# Mutating a nanobody against a TRAM domain-containing protein

The target is a TRAM domain-containing protein from a viral metagenome.

Target sequence: MKGDRIQVRAIRGKEGSIVSRLPDGKIVLFSKIDPLSANIKINDVVEGEIMYDTSKYIVLKPNTIISTTEPILLEGQLHLDADGSAFVNIEENSINEYRGAIEDGKKVRVEI

Starting nanobody, numbered sequentially along the chain: QVQLQESGGGLVAAGGSLRLSCAASGNTISINIMGWYRQAPGKERELVASIDTGGSTYYADSVKGRFTISRDNAKNTVYLAMASLKPEDTAVYYCAAAKDPGSVDVRYFSEIVDYWGQGTQVTVSS

Predicted complex (target, then binder):
Amino acid sequence: MKGDRIQVRAIRGKEGSIVSRLPDGKIVLFSKIDPLSANIKINDVVEGEIMYDTSKYIVLKPNTIISTTEPILLEGQLHLDADGSAFVNIEENSINEYRGAIEDGKKVRVEI
Amino acid sequence: QVQLQESGGGLVAAGGSLRLSCAASGNTISINIMGWYRQAPGKERELVASIDTGGSTYYADSVKGRFTISRDNAKNTVYLAMASLKPEDTAVYYCAAAKDPGSVDVRYFSEIVDYWGQGTQVTVSS
Repeated sequence: MKGDRIQVRAIRGKEGSIVSRLPDGKIVLFSKIDPLSANIKINDVVEGEIMYDTSKYIVLKPNTIISTTEPILLEGQLHLDADGSAFVNIEENSINEYRGAIEDGKKVRVEI
Repeated sequence: QVQLQESGGGLVAAGGSLRLSCAASGNTISINIMGWYRQAPGKERELVASIDTGGSTYYADSVKGRFTISRDNAKNTVYLAMASLKPEDTAVYYCAAAKDPGSVDVRYFSEIVDYWGQGTQVTVSS
């Protein structure tokens, strides 16, 4: 709703844009007129004010980047092999939302 | 309802030029971003260029310096001037439009597209 203040986590959108999504999947775009929008990076947590709320999207005026160190959460399926090895098959959509913030070979911790 | 009518496609030799046009008609109030996509055989549709009513533009890296998007706000018409055409530019080119209150950056166009044209074929021969 216009004027409401919300917190959102920045993710990768189409064409390499930086966007967010509400829990119901509605896309959040950062206002072009606010210069703070250019400083937002993937996985930042941003607090802002809703400028425009349409049936398809929200335009958010960012007020503060309140966190840049949140863990990246990836979704996948755990596979346990009979030889005692295990791996997680991470969903491509999950990886794509954070591409640019993760690197091949990065050491990770898995929580279940 | 908004209708988008493309024109200007065709066959052109490599290195040549072509100009696409797309006119929007119907309920065009708040059509603030218009643009061009293309889809080559066997590939996903990709954004080529977009433009808002204020003249701000976005170009895909593959076309920067060769393609120019422009618009006539009074006619609700967008143009794509294509120069230095290459065989890899061969595709169906689609006009697209989005309703927007004027606060959305043109690079977000793919997130908010409302309307699509039927497409016009561009074929670049070697």

All structures and binding outcomes here are computed predictions, and none has been checked by experiment.

## Tyr58 to Arg and Ile112 to Glu

The binder's Tyr58, in CDR2, grazes target Glu15. Ile112, in CDR3, rests against target Tyr57 and hydrogen-bonds through its backbone to target Lys56.

The pair brings a large predicted loss, so the starting nanobody remains the working design. No reliable binding pose emerges. Putting a charge in place of a hydrophobic contact may be costly, but the two effects cannot be separated.

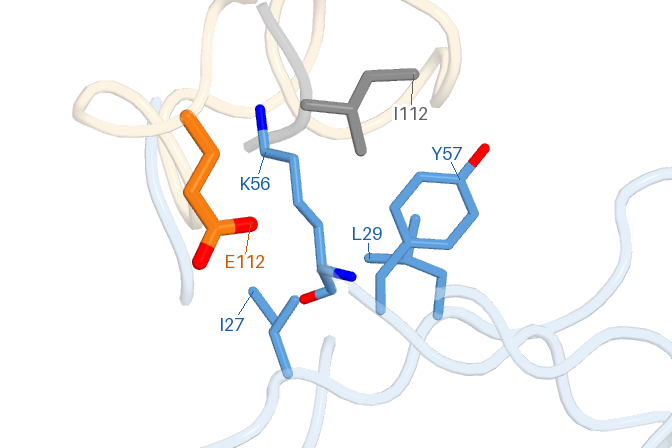
Binder Ile112 to Glu, overlaid on the earlier pose, with the old side chain gray, the new one orange and target Ile27, Leu29, Lys56 and Tyr57 blue. In every panel, a dashed line is a polar contact in that particular model; the description keeps to bonds found in a majority of the models.

## Tyr58 to His and Phe109 to Leu

Binder Tyr58 only brushes target Glu15, and Phe109, in CDR3, has no consistent partner on the target.

This mutant is superior by the score and becomes the working design. Neither new side chain makes a lasting target contact, although binder Tyr108 now touches target Ile18. The contacts do not reveal which mutation helps, or why.

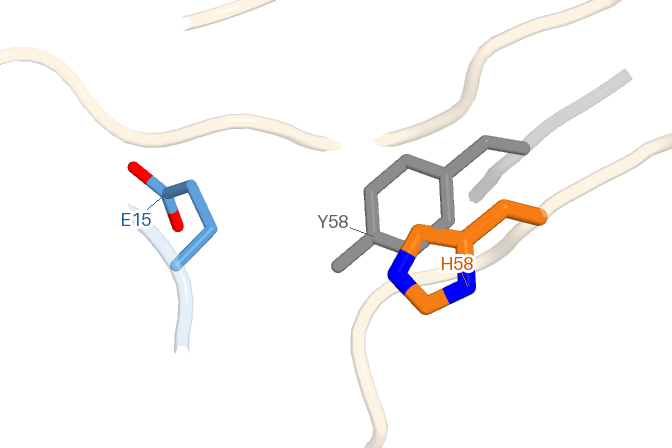
Binder Tyr58 to His, beside target Glu15.

## Glu111 to Tyr

In the binder's CDR3, Glu111 hydrogen-bonds to the backbone of target Lys14 and lies against that residue, Ile27 and Leu29.

The mutation is expected to enhance affinity and is carried forward. Tyr111 keeps those contacts and adds target Val19. A ring with a polar tip probably suits these hydrophobic strand residues better than a carboxylate does. Elsewhere, binder His58 and Arg107 gain contacts with target Glu15, while binder Ser103, Val104 and Ser110 lose some packing.

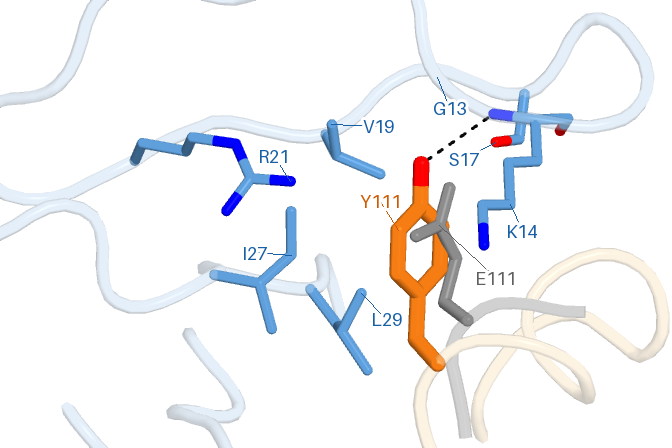
Binder Glu111 to Tyr, among target Lys14, Val19, Ile27 and Leu29.

## Asp105 to Gln and Arg107 to Leu

Both positions are in CDR3. Asp105 skims target Lys32, while Arg107 lies against target Glu15 and Ser17 and hydrogen-bonds to the backbone of target Gly16.

The mutant is expected to be a much weaker binder and is dropped. Gln105 holds no contact, and binder Leu107 and Tyr108 now meet target Lys32. Target Glu15 loses binder Leu47 and His58 and bonds to binder Ser110 instead. This suggests a shifted interface, though either mutation could be responsible.

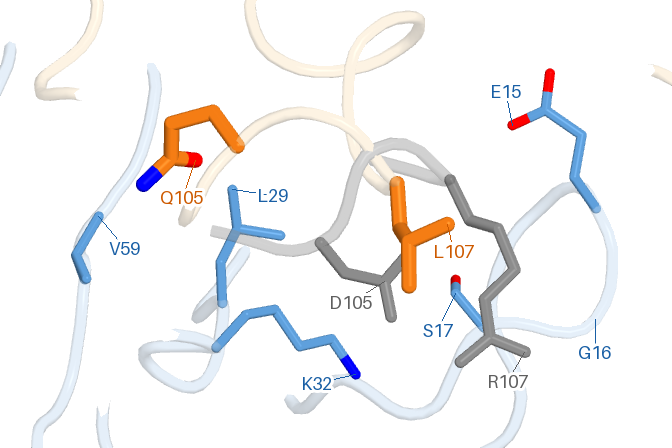
Binder Arg107 to Leu and Asp105 to Gln, with target Glu15, Gly16, Ser17 and Lys32.

## Gly102 to Tyr and Ser103 to Asp

These CDR3 neighbors both hydrogen-bond through their backbones to target Ser31, and Ser103 also pairs with the backbone of target Lys32.

Changing them is predicted to impair binding severely, and neither change is kept. The complex cannot be modelled with confidence. Added bulk or charge may disturb a stretch that binds through its main chain.

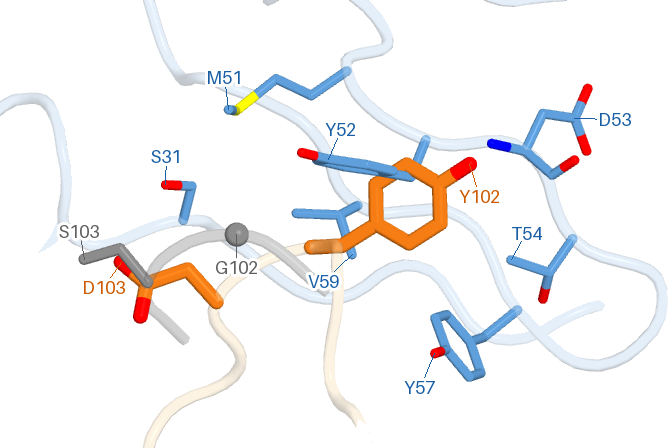
Binder Gly102 to Tyr and Ser103 to Asp, overlaid on the earlier pose near target Ser31, Tyr52, Asp53 and Tyr57.

## Gly102 to Asn

Here binder Gly102, with its backbone bond to target Ser31, changes alone.

The result is a large predicted loss, so glycine stays. The mutant has no dependable pose, which suggests that even a modest polar side chain is hard to accommodate here.

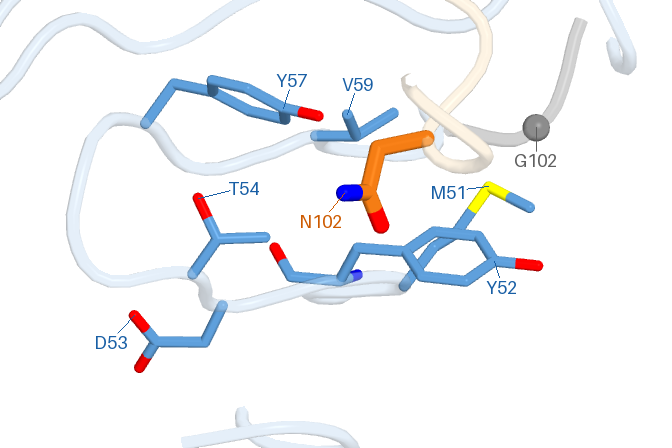
Binder Gly102 to Asn, placed on the earlier pose near target Met51, Tyr52, Asp53 and Tyr57.

## Gly102 to Leu

The same binder glycine, bonded to target Ser31, now receives a hydrophobic side chain.

This mutant is far inferior by the score and is set aside. Leu102 loses the bond and only grazes target Lys32. Since polar and hydrophobic replacements both fare badly, the loop probably needs glycine's small size or its unusual backbone freedom.

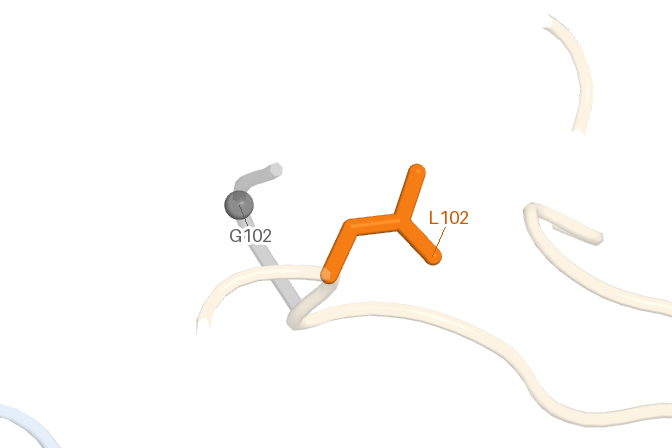
Binder Gly102 to Leu, with the old binder laid onto the new pose and no target residue near enough to draw.

## Val104 to Tyr and Tyr108 to Asn

In CDR3, Val104 touches target Val59. Binder Tyr108 covers target Ser17, Val19 and Leu29 and hydrogen-bonds to the backbones of target Ile18 and Phe30.

Together the mutations are expected to reduce affinity sharply, and both are discarded. No convincing pose is found. Crowding at position 104, the missing ring at 108, or both could account for this.

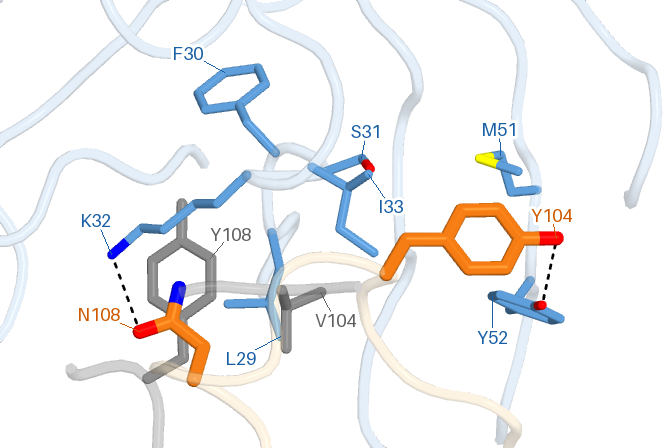
Binder Tyr108 to Asn and Val104 to Tyr, with target Leu29, Phe30, Lys32 and Tyr52.

## Tyr111 to Phe

Binder Tyr111 sits against target Lys14, Val19, Ile27 and Leu29 and bonds to the Lys14 backbone. Phenylalanine removes only its hydroxyl.

The predicted loss is large, and the working design keeps tyrosine. Phe111 touches all the same residues but lacks the hydrogen bond. That points to the hydroxyl as an anchor that packing alone cannot replace.

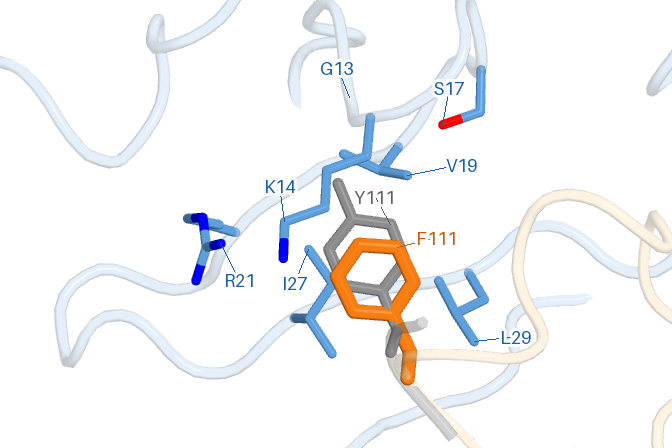
Binder Tyr111 to Phe, among target Lys14, Val19, Ile27 and Leu29.

## Ser110 to Ile

Ser110, in the binder's CDR3, makes only glancing contact with target Lys14.

With isoleucine, the nanobody is expected to be a far weaker binder, so serine remains. The mutant cannot be placed reliably on the target. Serine's faint contact does not explain this, though a branched side chain might distort the loop.

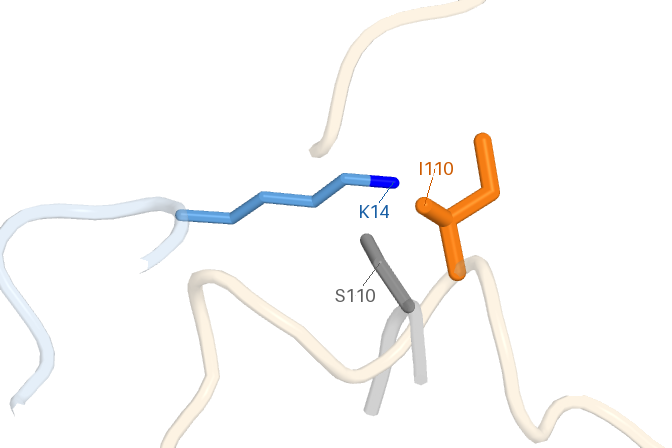
Binder Ser110 to Ile, overlaid on the earlier pose beside target Lys14.

## Tyr111 to Ile

This mutation puts a shorter, branched side chain in place of the binder ring that bonds to target Lys14 and spans target Val19, Ile27 and Leu29.

It is predicted to impair binding greatly and is not kept. Ile111 reaches only target Ile27 and Leu29. Binder Arg107 also loses its packing against target Glu15, and binder Val113 its bond to target Lys56. Isoleucine apparently lacks both the reach and the polar tip this site favors.

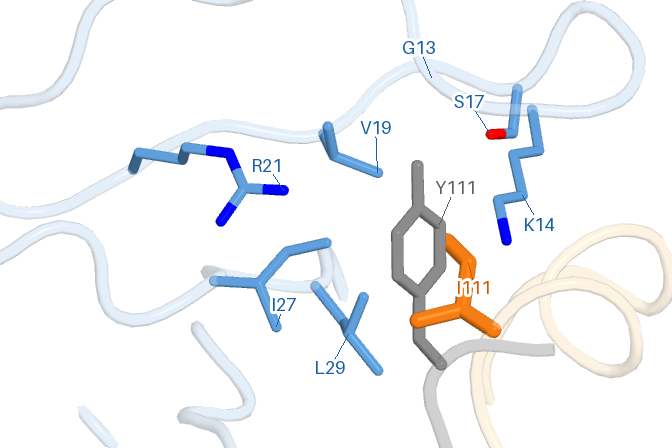
Binder Tyr111 to Ile, with target Lys14, Val19, Ile27 and Leu29.

## Ser110 to Arg

Binder Ser110, at the fringe of target Lys14, becomes long and positively charged.

By the score, the mutant is far inferior, leaving the working design unchanged. Its pose is uncertain. Repulsion from the lysine is possible, but uncharged isoleucine also fares badly, so a need for a small residue better fits both results.

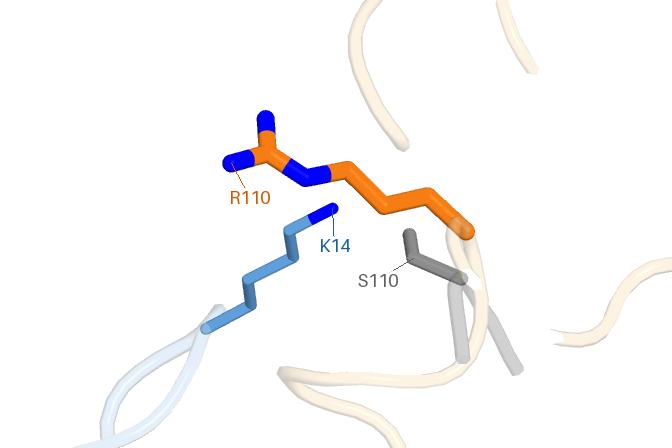
Binder Ser110 to Arg, placed on the earlier pose beside target Lys14.

## Tyr108 to Trp

Binder Tyr108 lies across target Ser17, Val19 and Leu29, bonding to the target backbone at Ile18 and Phe30. Tryptophan has a larger ring system.

A large predicted loss follows, and tyrosine is retained. Trp108 touches target Leu29, Phe30 and Val59 without the backbone bonds, while binder Ser103 picks up target Ile33. The bigger ring seems unable to reproduce tyrosine's hydrogen-bond geometry.

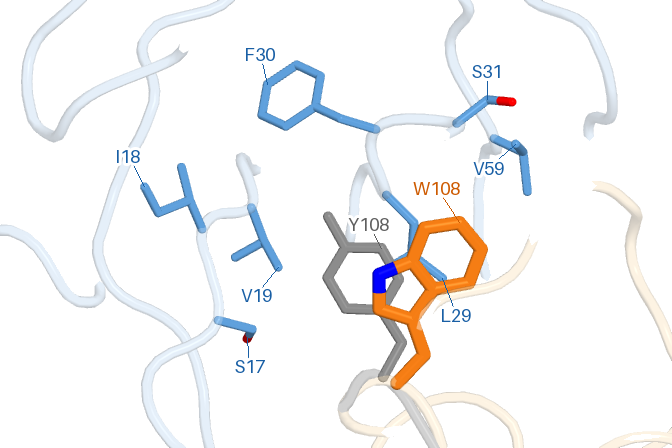
Binder Tyr108 to Trp, with target Ser17, Ile18, Val19, Leu29, Phe30 and Val59.

## His58 to Tyr and Asp105 to Leu

Binder His58, which now touches and hydrogen-bonds to target Glu15, reverts to tyrosine. Binder Asp105 only skims target Lys32.

The combination is expected to reduce affinity substantially and is rejected. It yields no trustworthy pose. Losing the histidine's bond may matter, but so may losing Asp105, which is never changed alone.

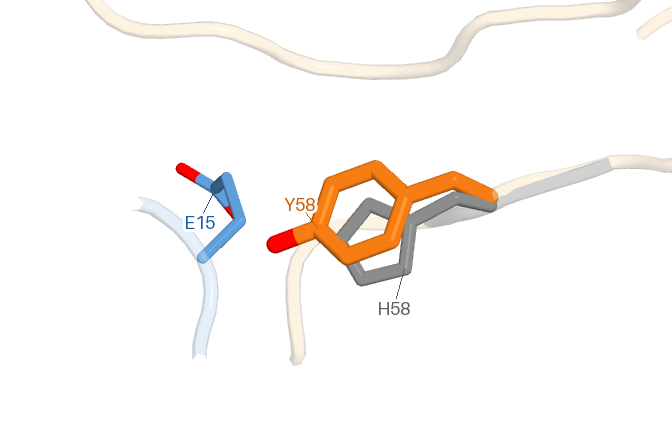
Binder His58 to Tyr, overlaid on the earlier pose beside target Glu15.

## Ile112 to Met

In the working design, binder Ile112 leans on target Tyr57.

Methionine gives a predicted gain and joins the working design. Met112 keeps the Tyr57 contact, reaches target Leu29 and bonds through its backbone to target Lys56. Its longer, flexible side chain probably bridges the hydrophobic surfaces while letting the main chain settle.

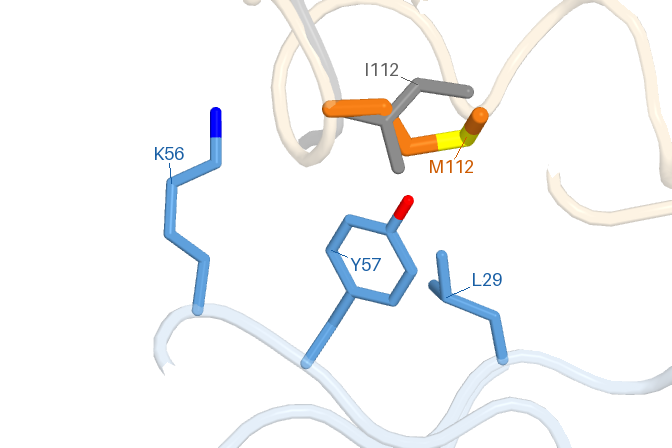
Binder Ile112 to Met, with target Leu29, Lys56 and Tyr57.

## Tyr111 to Ile, beside Met112

Isoleucine again replaces binder Tyr111, now with methionine next door. The tyrosine still bonds to target Lys14 and covers target Val19, Ile27 and Leu29.

This mutant is expected to be a much weaker binder and is dropped. This time no reliable pose appears, so Met112 does not seem to compensate for the missing ring and hydroxyl.

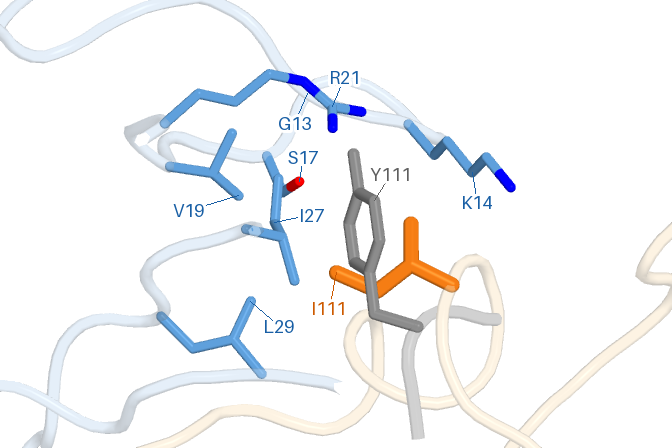
Binder Tyr111 to Ile, placed on the earlier pose among target Lys14, Val19, Ile27 and Leu29.

## Tyr108 to Asp and Tyr111 to Glu

Both binder tyrosines contact target Val19 and Leu29, and both hydrogen-bond to the target's backbone.

The acidic pair is predicted to impair binding heavily and is not adopted. The complex has no well-defined arrangement. Carboxylates are probably costly to bury against this hydrophobic patch, although each mutation's share is unknown.

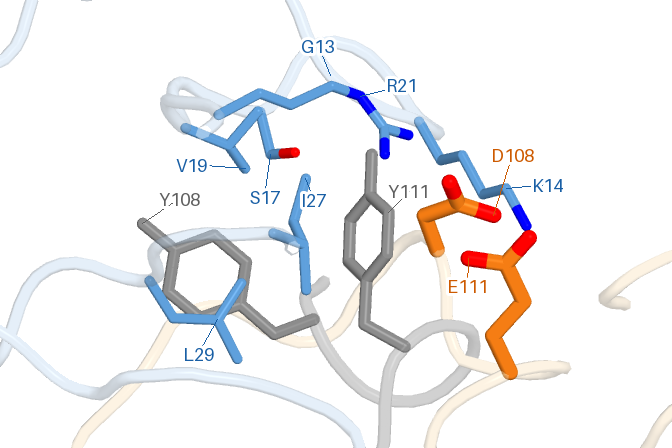
Binder Tyr108 to Asp and Tyr111 to Glu, overlaid on the earlier pose near target Lys14, Ser17, Val19 and Leu29.

## Tyr108 to Phe

This mutation removes the hydroxyl from binder Tyr108, which bonds to target Ile18 and Phe30 while its ring covers target Ser17, Val19 and Leu29.

The mutant is far inferior by the score, so tyrosine stays. Phe108 holds no stable target contact. Binder Pro101 also loses target Tyr57, and binder Arg107 loses target Glu15. The hydroxyl likely pins the ring in place and steadies the surrounding loop.

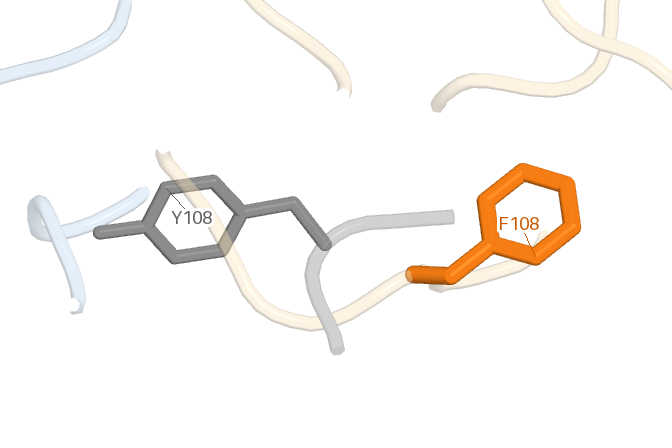
Binder Tyr108 to Phe, with the old binder laid onto the new pose and no target residue close enough to show.

## The final design

The best design carries Tyr58 to His, Phe109 to Leu, Glu111 to Tyr and Ile112 to Met. It is far superior to the start by the score, and its interface is predicted with confidence.

Final sequence: QVQLQESGGGLVAAGGSLRLSCAASGNTISINIMGWYRQAPGKERELVASIDTGGSTHYADSVKGRFTISRDNAKNTVYLAMASLKPEDTAVYYCAAAKDPGSVDVRYLSYMVDYWGQGTQVTVSS

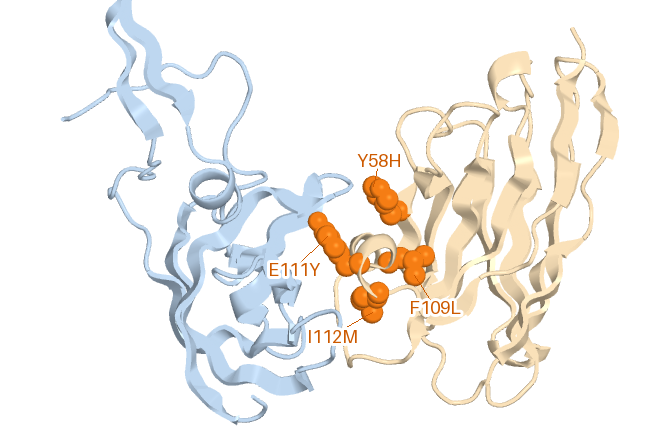
The final complex, with the target pale blue, the binder pale orange and side chains that differ from the start as orange spheres.

## What this target wants from a binder

The predictions favor tyrosines at binder positions 108 and 111, where rings cover the target's Val19, Ile27 and Leu29 patch and hydroxyls bond to its backbone. A flexible, hydrophobic methionine at 112 links that patch to target Tyr57.

Around this core, binder Leu47, His58 and Arg107 gather at target Glu15, and binder Pro101 and Val104 meet target Tyr57 and Val59, respectively. The backbone of binder Ser103 holds target Ser31 and Lys32. Target Lys56 takes backbone bonds from binder Met112 and Val113 and a salt bridge from binder Asp114.

The predictions also favor keeping binder Gly102 and Ser110 small, even though they offer little direct contact. They argue against enlarging either one, and against trading either core tyrosine for a side chain that supplies packing without the hydrogen bond.